# Side-chain substitutions in a minibinder against a glyoxalase-like protein

A phenylalanine on a loop is the most distinctive residue of this site, which also presents a tryptophan on a strand and several charged side chains. The target is a glyoxalase-like domain-containing protein from Thermobispora bispora, possibly one domain of it, and the binder is an 87-residue minibinder. All structures and binding effects here are computed, not measured, and may be mistaken.

Target sequence: MIEVHTVTFDSHDPYRIARWWSDALGWPMGEGGPEDDEILVERPGGRPHLLFQRVPEGKSVKNRLHLDLRPADRTRDEEVERLIALGATLHEDHRFSDGTGWVVLLDPDGNEFCVCRSDAERAAGPS

Starting binder: GLKEIFRRFIELAIKYDPGLDAEDYMGPFHPPLPSPDPDDNPEVAALFLSRLQEAGARLQEKLGNPDFTAEFRAIAAEAEAVWRAAQ

Predicted starting complex, target first:
Amino acid sequence: MIEVHTVTFDSHDPYRIARWWSDALGWPMGEGGPEDDEILVERPGGRPHLLFQRVPEGKSVKNRLHLDLRPADRTRDEEVERLIALGATLHEDHRFSDGTGWVVLLDPDGNEFCVCRSDAERAAGPS
Amino acid sequence: GLKEIFRRFIELAIKYDPGLDAEDYMGPFHPPLPSPDPDDNPEVAALFLSRLQEAGARLQEKLGNPDFTAEFRAIAAEAEAVWRAAQ
């Protein structure tokens, strides 16, 4: 058996973006500081964690992988507003009139990720 | 543009088939991530038009509703016109 240990992100400034994801997810940062080449953001309760690695190149095309996030304690729309207030950028809005759909945001490094309906919202179904 | 027309199709589907999981129409076939804009890329535009026509045909068959069929045909004709103008 094999397990996903981390989802790994490349960054020019791994400490800065790890701090943002730590704040966004409410997950603690691992040991390390701004000069380290790798910073872990640790998922409570176990893997997978996020790992941020220093690289020299920037992003030039859209990612071919992205995270799909579901809020645990908020509605999708509340979570979208919170993440934008933290510094995410609204990229594409795919919300529909029946309350279904998702929103594509960018993190401060320009990585795409989706905010989907919570499990509670999905269980309630379309309006 | 073609994205907006596809959005209107999804809203039409919601109107005629309440409880339809609209997320099934966009997510699996066109990732929510930015891709070449269908208005600027003929290959992506053809994919959007093909997906629209396939999804519409399934709903026409499921619903058997001439009002949906009439509205879907109007949306499909608009999408084809946009695609044709971009060639």
């Amino acid at each position: 058996m094999i397990e996903v240990h981390t989802v790994t992100f490349d960054s020019h400034d791994p400490y800065r973006i790890a701090r943002w994801w730590s704040d966004a997810l409410g997950w603690p940062m691992g040991e390390g500081g701004p000069e380290d080449d790798e910073i872990l953001v640790e998922r409570p309760g176990g893997r997978p964690h996020l790992l941020f690695q220093r690289v020299p190149e920037g992003k030039s095309v859209k990612n071919r992988l992205h995270l799909d996030l579901r809020p645990a304690d908020r509605t999708r729309d509340e979570e979208v507003e919170r993440l934008i207030a933290l510094g995410a950028t609204l990229h594409e809005d795919h919300r529909f009139s029946d309350g279904t759909g998702w929103v594509v945001l960018l993190d401060p490094d320009g990585n795409e990720f989706c905010v989907c309906r919570s499990d509670a919202e999905r269980a309630a179904g379309p309006s | 543009g073609l994205k907006e027309i596809f959005r209107r199709f999804i809203e039409l589907a919601i109107k005629y088939d309440p409880g339809l999981d609209a997320e099934d129409y966009m997510g699996p076939f066109h990732p929510p991530l930015p891709s070449p804009d269908p208005d600027d890329n003929p290959e992506v535009a053809a994919l959007f038009l093909s997906r629209l026509q396939e999804a519409g045909a399934r709903l026409q068959e499921k619903l058997g509703n001439p009002d949906f069929t009439a509205e879907f045909r109007a949306i499909a004709a608009e999408a084809e016109a946009v695609w044709r103008a971009a060639q």

Each round alters the incumbent, the best design so far, and is compared with it. Substitutions are always in the binder.

## 1. I14V and E23Q

I14, on binder helix 1, packs against target F96 and D98. E23, on helix 2, lies against target T100, G101 and W102, hydrogen-bonds to the G101 backbone and forms salt bridges with R117 and R122. Predicted binding is far weaker with both substitutions, and the starting design stays. The variant has no reliable placement on the target. Valine shortens a nonpolar contact and glutamine removes a charge facing arginines, so either could be responsible.

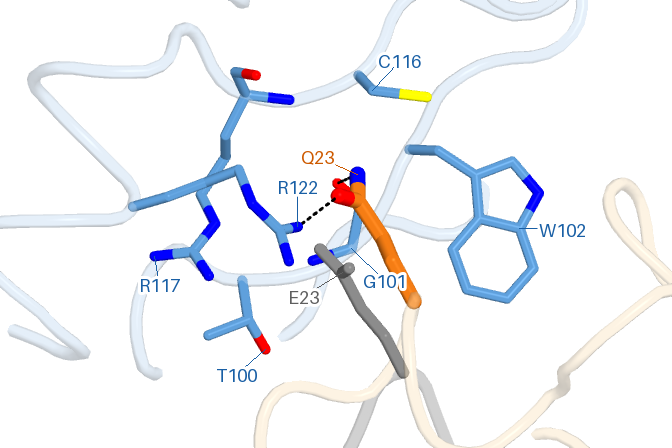
E23Q near target T100, G101, W102, R117 and R122, with the old side chain in gray, the new one in orange and target residues in blue. Dashes in these pictures mark polar contacts in a single prediction; some don't hold up in repeat predictions, and the text doesn't count them.

## 2. K3R and M26K

K3, on helix 1, forms a salt bridge with target E92, while M26, on helix 2, rests on target W102. Predicted affinity rises, and this variant becomes the incumbent. R3 keeps the salt bridge and also packs against E92. K26 still touches W102, reaches target C114 and pairs with D68, while binder F6 gains contact with target H94, F96 and W102. Lysine plausibly suits this spot because its hydrocarbon stem can cover the ring while its amine meets the acid, although neither substitution is tested alone.

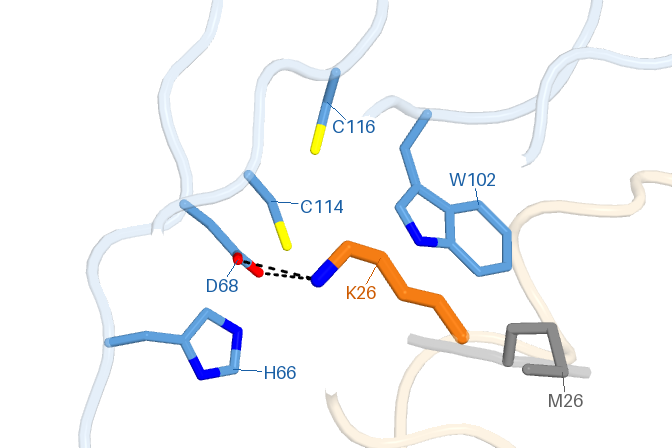
M26K among target H66, D68, W102, C114 and C116, with the old binder laid onto the new pose.

## 3. R3A and Y25S

R3 is paired with target E92, and Y25, on helix 2, only grazes target W102. The substitutions are predicted to be very harmful and are discarded. No dependable binding pose emerges. Alanine cannot form the salt bridge, and serine removes a large ring that may support the binder's own fold, so the loss has two possible sources.

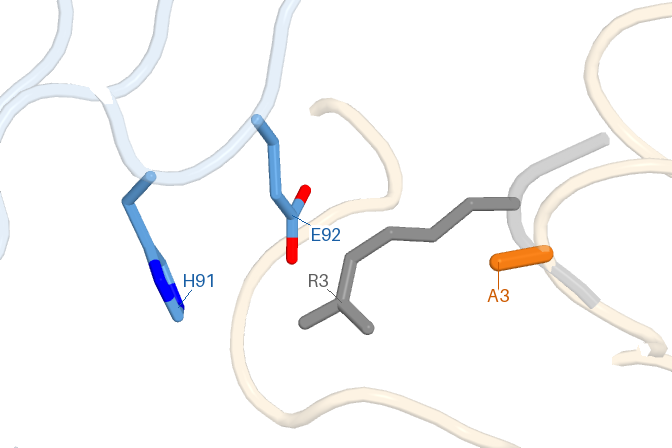
R3A near target H91 and E92, with the variant laid onto the earlier design's pose.

## 4. P32L

P32, in helix 3, packs against target H66. Leucine here is predicted to be helpful and is carried forward. L32 makes no lasting contact with the target, but binder H30 now packs against target V104 and C114, while binder P34 loses contact with target K62. The benefit may be indirect: replacing proline relaxes a backbone constraint and could let this segment settle differently.

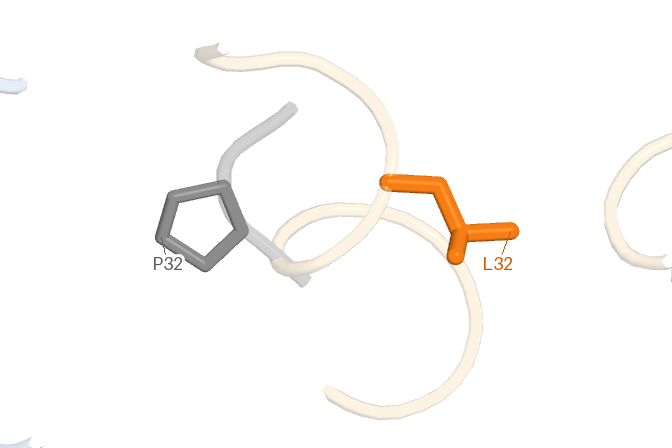
P32L, with the old binder laid onto the new pose and no target residue close enough to draw.

## 5. E23L

E23 packs against target G101, hydrogen-bonds to its backbone and pairs with R117 and R122. With leucine in its place, predicted affinity falls sharply, and the incumbent is retained. The complex can no longer be modelled with confidence. This single substitution shows that position 23 matters, probably because a hydrocarbon side chain can neither accept a hydrogen bond nor balance the arginines' charge.

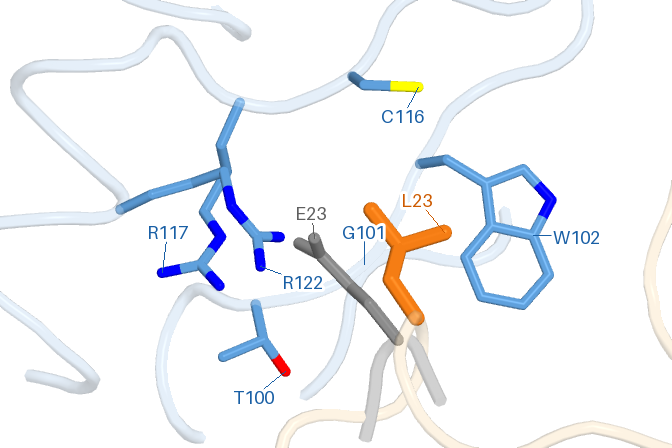
E23L near target T100, G101, W102, R117 and R122, with the variant laid onto the earlier design's pose.

## 6. R7E and A22D

R7, on helix 1, hydrogen-bonds to the backbone of target D93 and R95. A22, on helix 2, sits against target F96. Predicted binding is much weaker, so neither substitution is kept. The variant's position on the target is uncertain. Glutamate cannot donate hydrogen bonds to backbone carbonyls as arginine can, and aspartate brings a charge up to an aromatic ring; either or both may explain the drop.

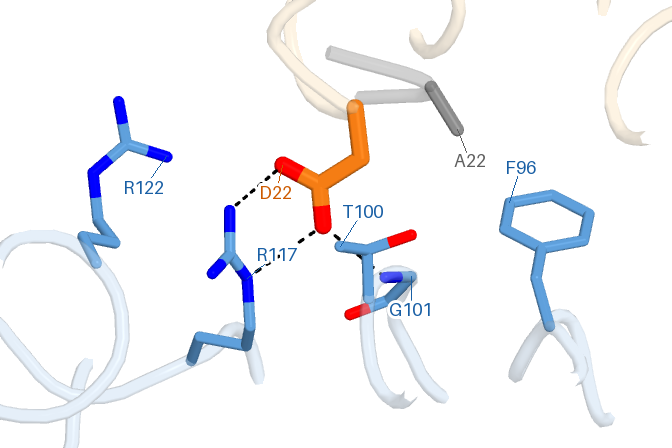
A22D near target F96, T100, G101, R117 and R122.

## 7. R3E and E11D

R3 forms its salt bridge with target E92. E11, on helix 1, packs against target S97 and hydrogen-bonds to its side chain and backbone. A large fall in predicted affinity follows, and the incumbent stands. No convincing pose is found. Glutamate at position 3 would repel E92, and the shorter aspartate may fail to reach S97, but the round cannot separate these effects.

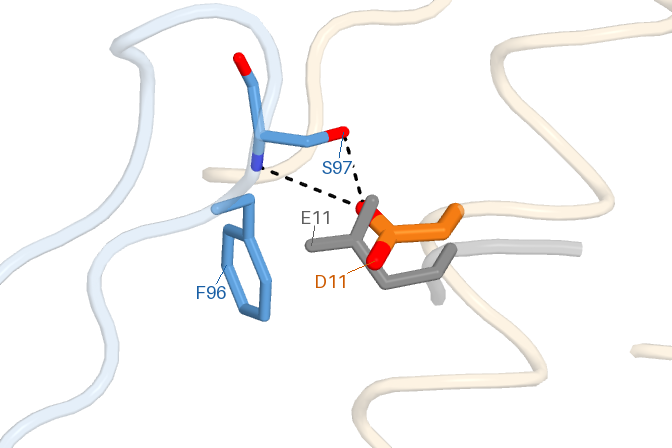
E11D beside target F96 and S97.

## 8. P34L and S35Q

P34, in helix 3, only brushes target H91 and E92, and S35, in the following loop, has no consistent target contact. Predicted binding is stronger, and both substitutions enter the incumbent. L34 packs against target K62 and E112, and Q35 also meets K62. Binder H30 gains a hydrogen bond to target H66 and gives up its contact with V104. The longer side chains appear to extend the interface at this edge, although the credit cannot be divided here.

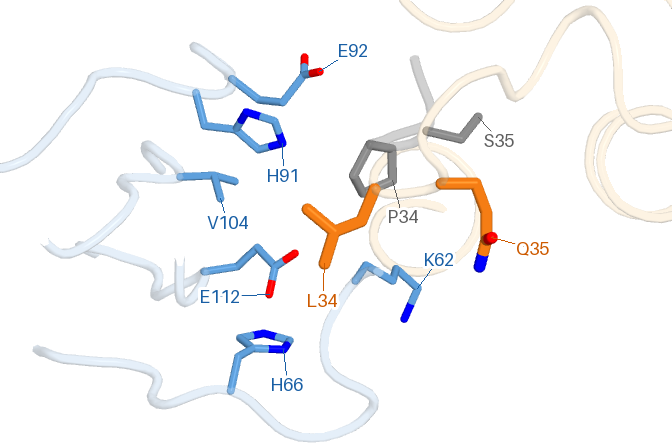
P34L and S35Q near target K62, H66, H91, E92, V104 and E112.

## 9. R3S and H30Y

R3 packs against and pairs with target E92. H30, in helix 3, hydrogen-bonds to target H66 and W102 and packs against W102 and C114. This pair is predicted to be harmful and is set aside.

S3 hydrogen-bonds to E92 but offers no charge. Y30 keeps the bond to H66 and packs against H66, V104 and C114, but loses W102. Elsewhere, binder F6, K26 and L34 gain contacts with target H94, H66 and E92, respectively, and L34 leaves K62. These additions apparently fail to compensate for the lost salt bridge, the lost tryptophan contact, or both.

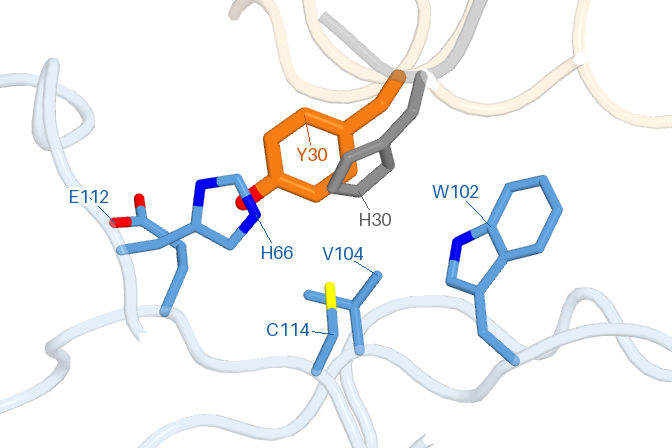
H30Y among target H66, W102, V104, E112 and C114.

## 10. D21A and E23Q

D21, in the loop before helix 2, forms a salt bridge with target R122. E23 pairs with target R117 and R122 and bonds to the G101 backbone. Predicted affinity falls steeply, leaving the incumbent unchanged. The variant lacks a trustworthy pose. Both substitutions remove negative charge from the same basic patch, a likely cause consistent with rounds 1 and 5.

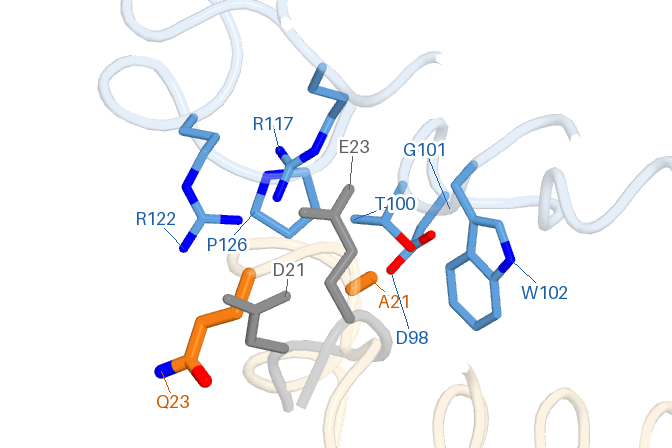
E23Q and D21A near target D98, T100, G101, W102, R117, R122 and P126, with the variant laid onto the earlier design's pose.

## 11. E23D and K26E

E23 engages target G101, R117 and R122, while K26 pairs with target D68 and packs against W102 and C114. Predicted binding is weaker, and the variant is dropped. D23 preserves the backbone hydrogen bond and the salt bridges, and binder R7 gains contact with target F96. E26 still touches W102, but loses C114 and places a negative charge near D68. That repulsion is the more evident explanation, though a cost from shortening residue 23 cannot be excluded.

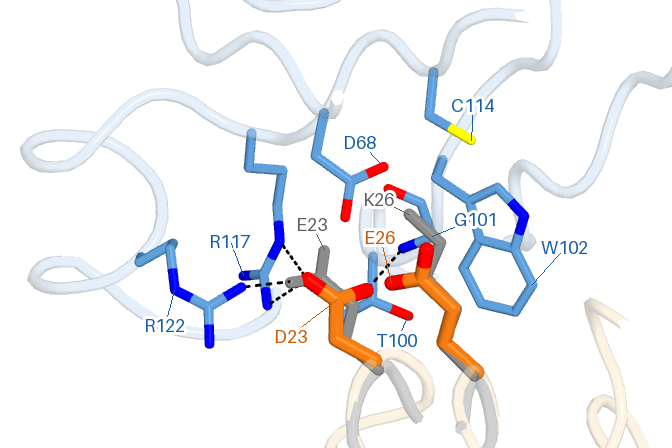
E23D and K26E near target D68, T100, G101, W102, C114, R117 and R122.

## 12. D21E

D21 reaches the target through its salt bridge with R122. Predicted affinity rises with glutamate, and the substitution is adopted. E21 pairs with both R117 and R122 and packs against target P126. Binder A22 now touches target T100 and makes a backbone hydrogen bond to it, and binder R7 packs against target F96. Binder E23 loses its salt bridge with R122, and L34 its contact with K62. The extra methylene probably lets the same charge sit more favorably between the arginines.

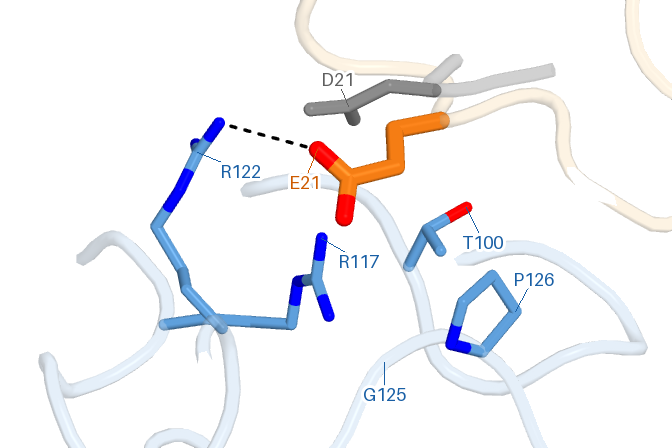
D21E near target T100, R117, R122, G125 and P126.

## 13. L20F and E23T

L20, in the loop before helix 2, has only glancing contact with target D98, T100 and P126. E23 packs against target T100, G101 and R122, bonds to the G101 backbone and pairs with R117. The combination is predicted to be severely harmful and is not retained. It yields no well-defined complex. Threonine is short and neutral, fitting the pattern of large losses whenever position 23 gives up its charge, although the bulkier F20 may contribute.

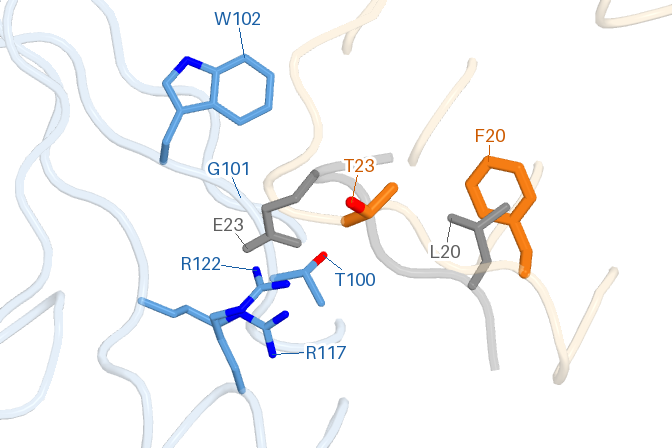
E23T and L20F near target T100, G101, W102, R117 and R122.

## 14. P28R and R51N

Neither P28, in the loop after helix 2, nor R51, on helix 4, holds a steady target contact. The substitutions are predicted to be harmless but bring no clear gain, so the incumbent stays. R28 and N51 likewise do not engage the target, which probably explains the tolerance. Binder H30 loses its hydrogen bond to target H66 without evident cost.

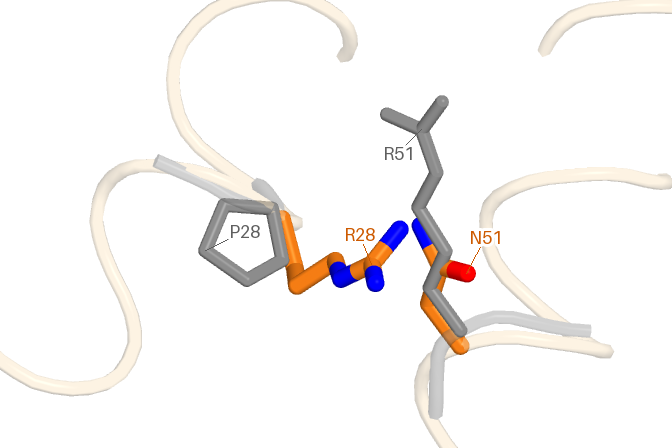
P28R and R51N, with no target residue close enough to draw.

## 15. Q35S

Q35 packs against target K62, and this substitution restores the starting serine. Predicted binding is weaker, so glutamine remains. S35 makes only marginal contact with K62, and binder L34 resumes packing there without making up the difference. Glutamine's reach therefore seems useful, suggesting that it contributed to the gain in round 8.

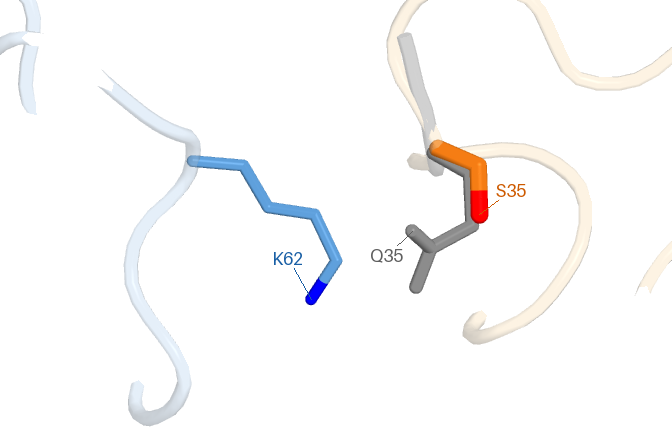
Q35S beside target K62.

## 16. A22K

A22 packs against target F96 and T100, with a backbone hydrogen bond to T100. Lysine causes a large drop in predicted affinity and is rejected. The binder cannot be placed confidently. A long, positive side chain probably fits poorly in this close-packed spot near target R117. The result with aspartate in round 6, though confounded by R7E, also fits a preference for a small, uncharged residue.

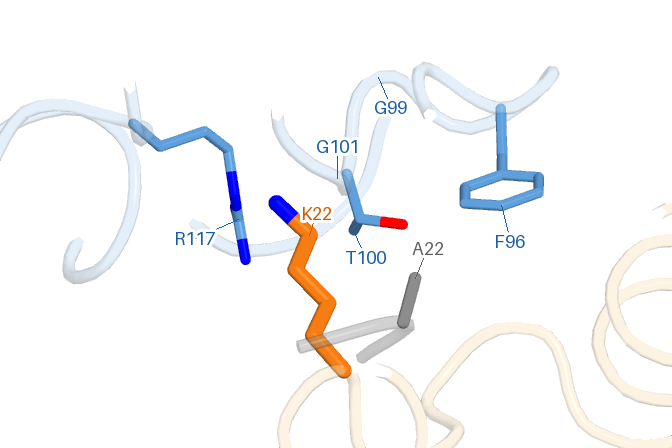
A22K near target F96, G99, T100, G101 and R117, with the variant laid onto the earlier design's pose.

## 17. A74E

A74, on helix 5, has no persistent contact with the target. Predicted affinity is essentially unchanged, and the incumbent keeps alanine. E74 also stays clear of the target, so the added charge presumably has little to act on.

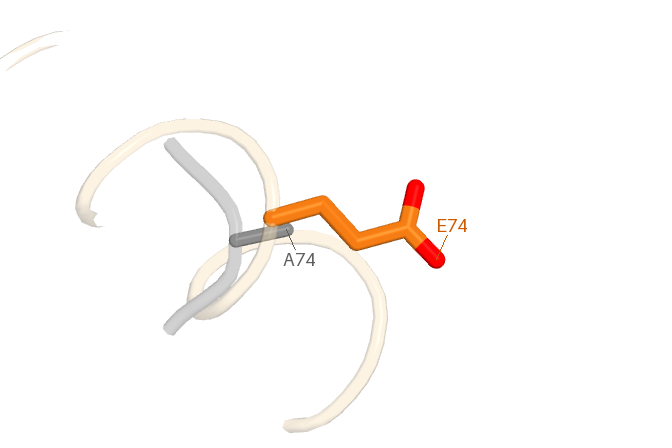
A74E, with no target residue near enough to be shown.

## 18. D67E

D67, also on helix 5, makes no steady target contact. The substitution is predicted to be harmless, with no clear benefit, and is not carried forward. E67 remains off the interface. The same lengthening helps at position 21, probably because oppositely charged partners lie within reach there.

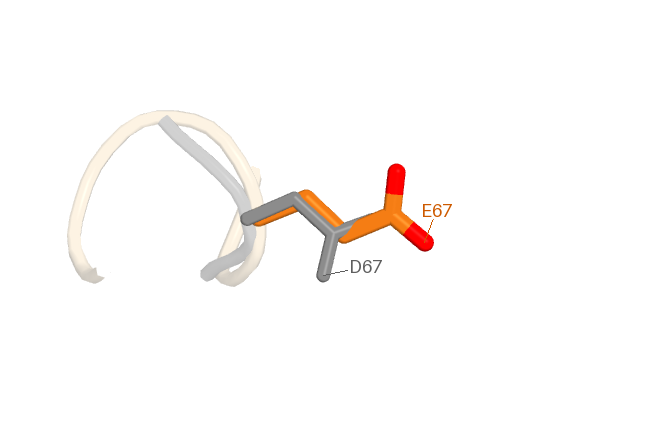
D67E, with no target residue close enough to appear.

## The best design and what the target favors

The best design is the incumbent from round 12, carrying K3R, D21E, M26K, P32L, P34L and S35Q. Its predicted binding is far stronger than that of the starting design, and its interface is modelled with confidence.

Final binder: GLREIFRRFIELAIKYDPGLEAEDYKGPFHPLLLQPDPDDNPEVAALFLSRLQEAGARLQEKLGNPDFTAEFRAIAAEAEAVWRAAQ

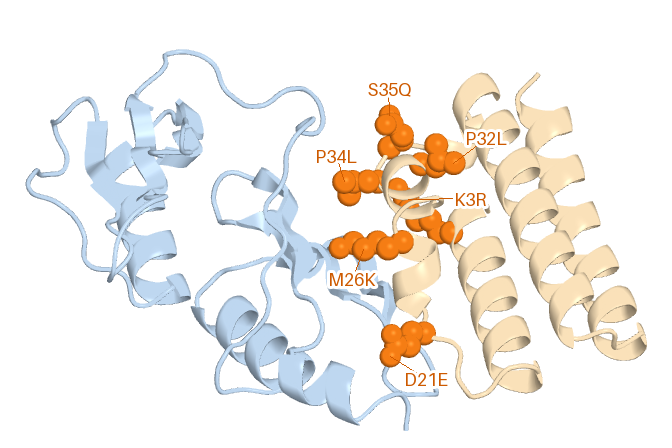
The whole final complex, with the target in pale blue, the binder in pale orange and the side chains that differ from the start as orange spheres.

The predictions favor close, largely nonpolar packing around target F96, supplied by binder F6, I10, I14 and a small residue at position 22. Alongside it, binder R7 and E11 hydrogen-bond to the target backbone at D93, R95 and S97, and H30 engages target H66, W102 and C114. Of these positions, only 22 is tested alone.

Complementary charges are favored around this center. Target R117 and R122 call for acids at binder positions 21 and 23, with glutamate preferred over aspartate at 21. Target E92 and D68 appear to suit long basic side chains, arginine at position 3 and lysine at 26, although that evidence comes from paired substitutions. At the edge, the predictions prefer glutamine to serine at 35, where it reaches target K62, and leucine to proline at 32.

The predictions argue against a neutral residue at 23, a bulky or charged one at 22, and acids facing target E92 or D68. The substitutions tried at positions 28, 51, 67 and 74, which lie off the interface, offer no predicted advantage.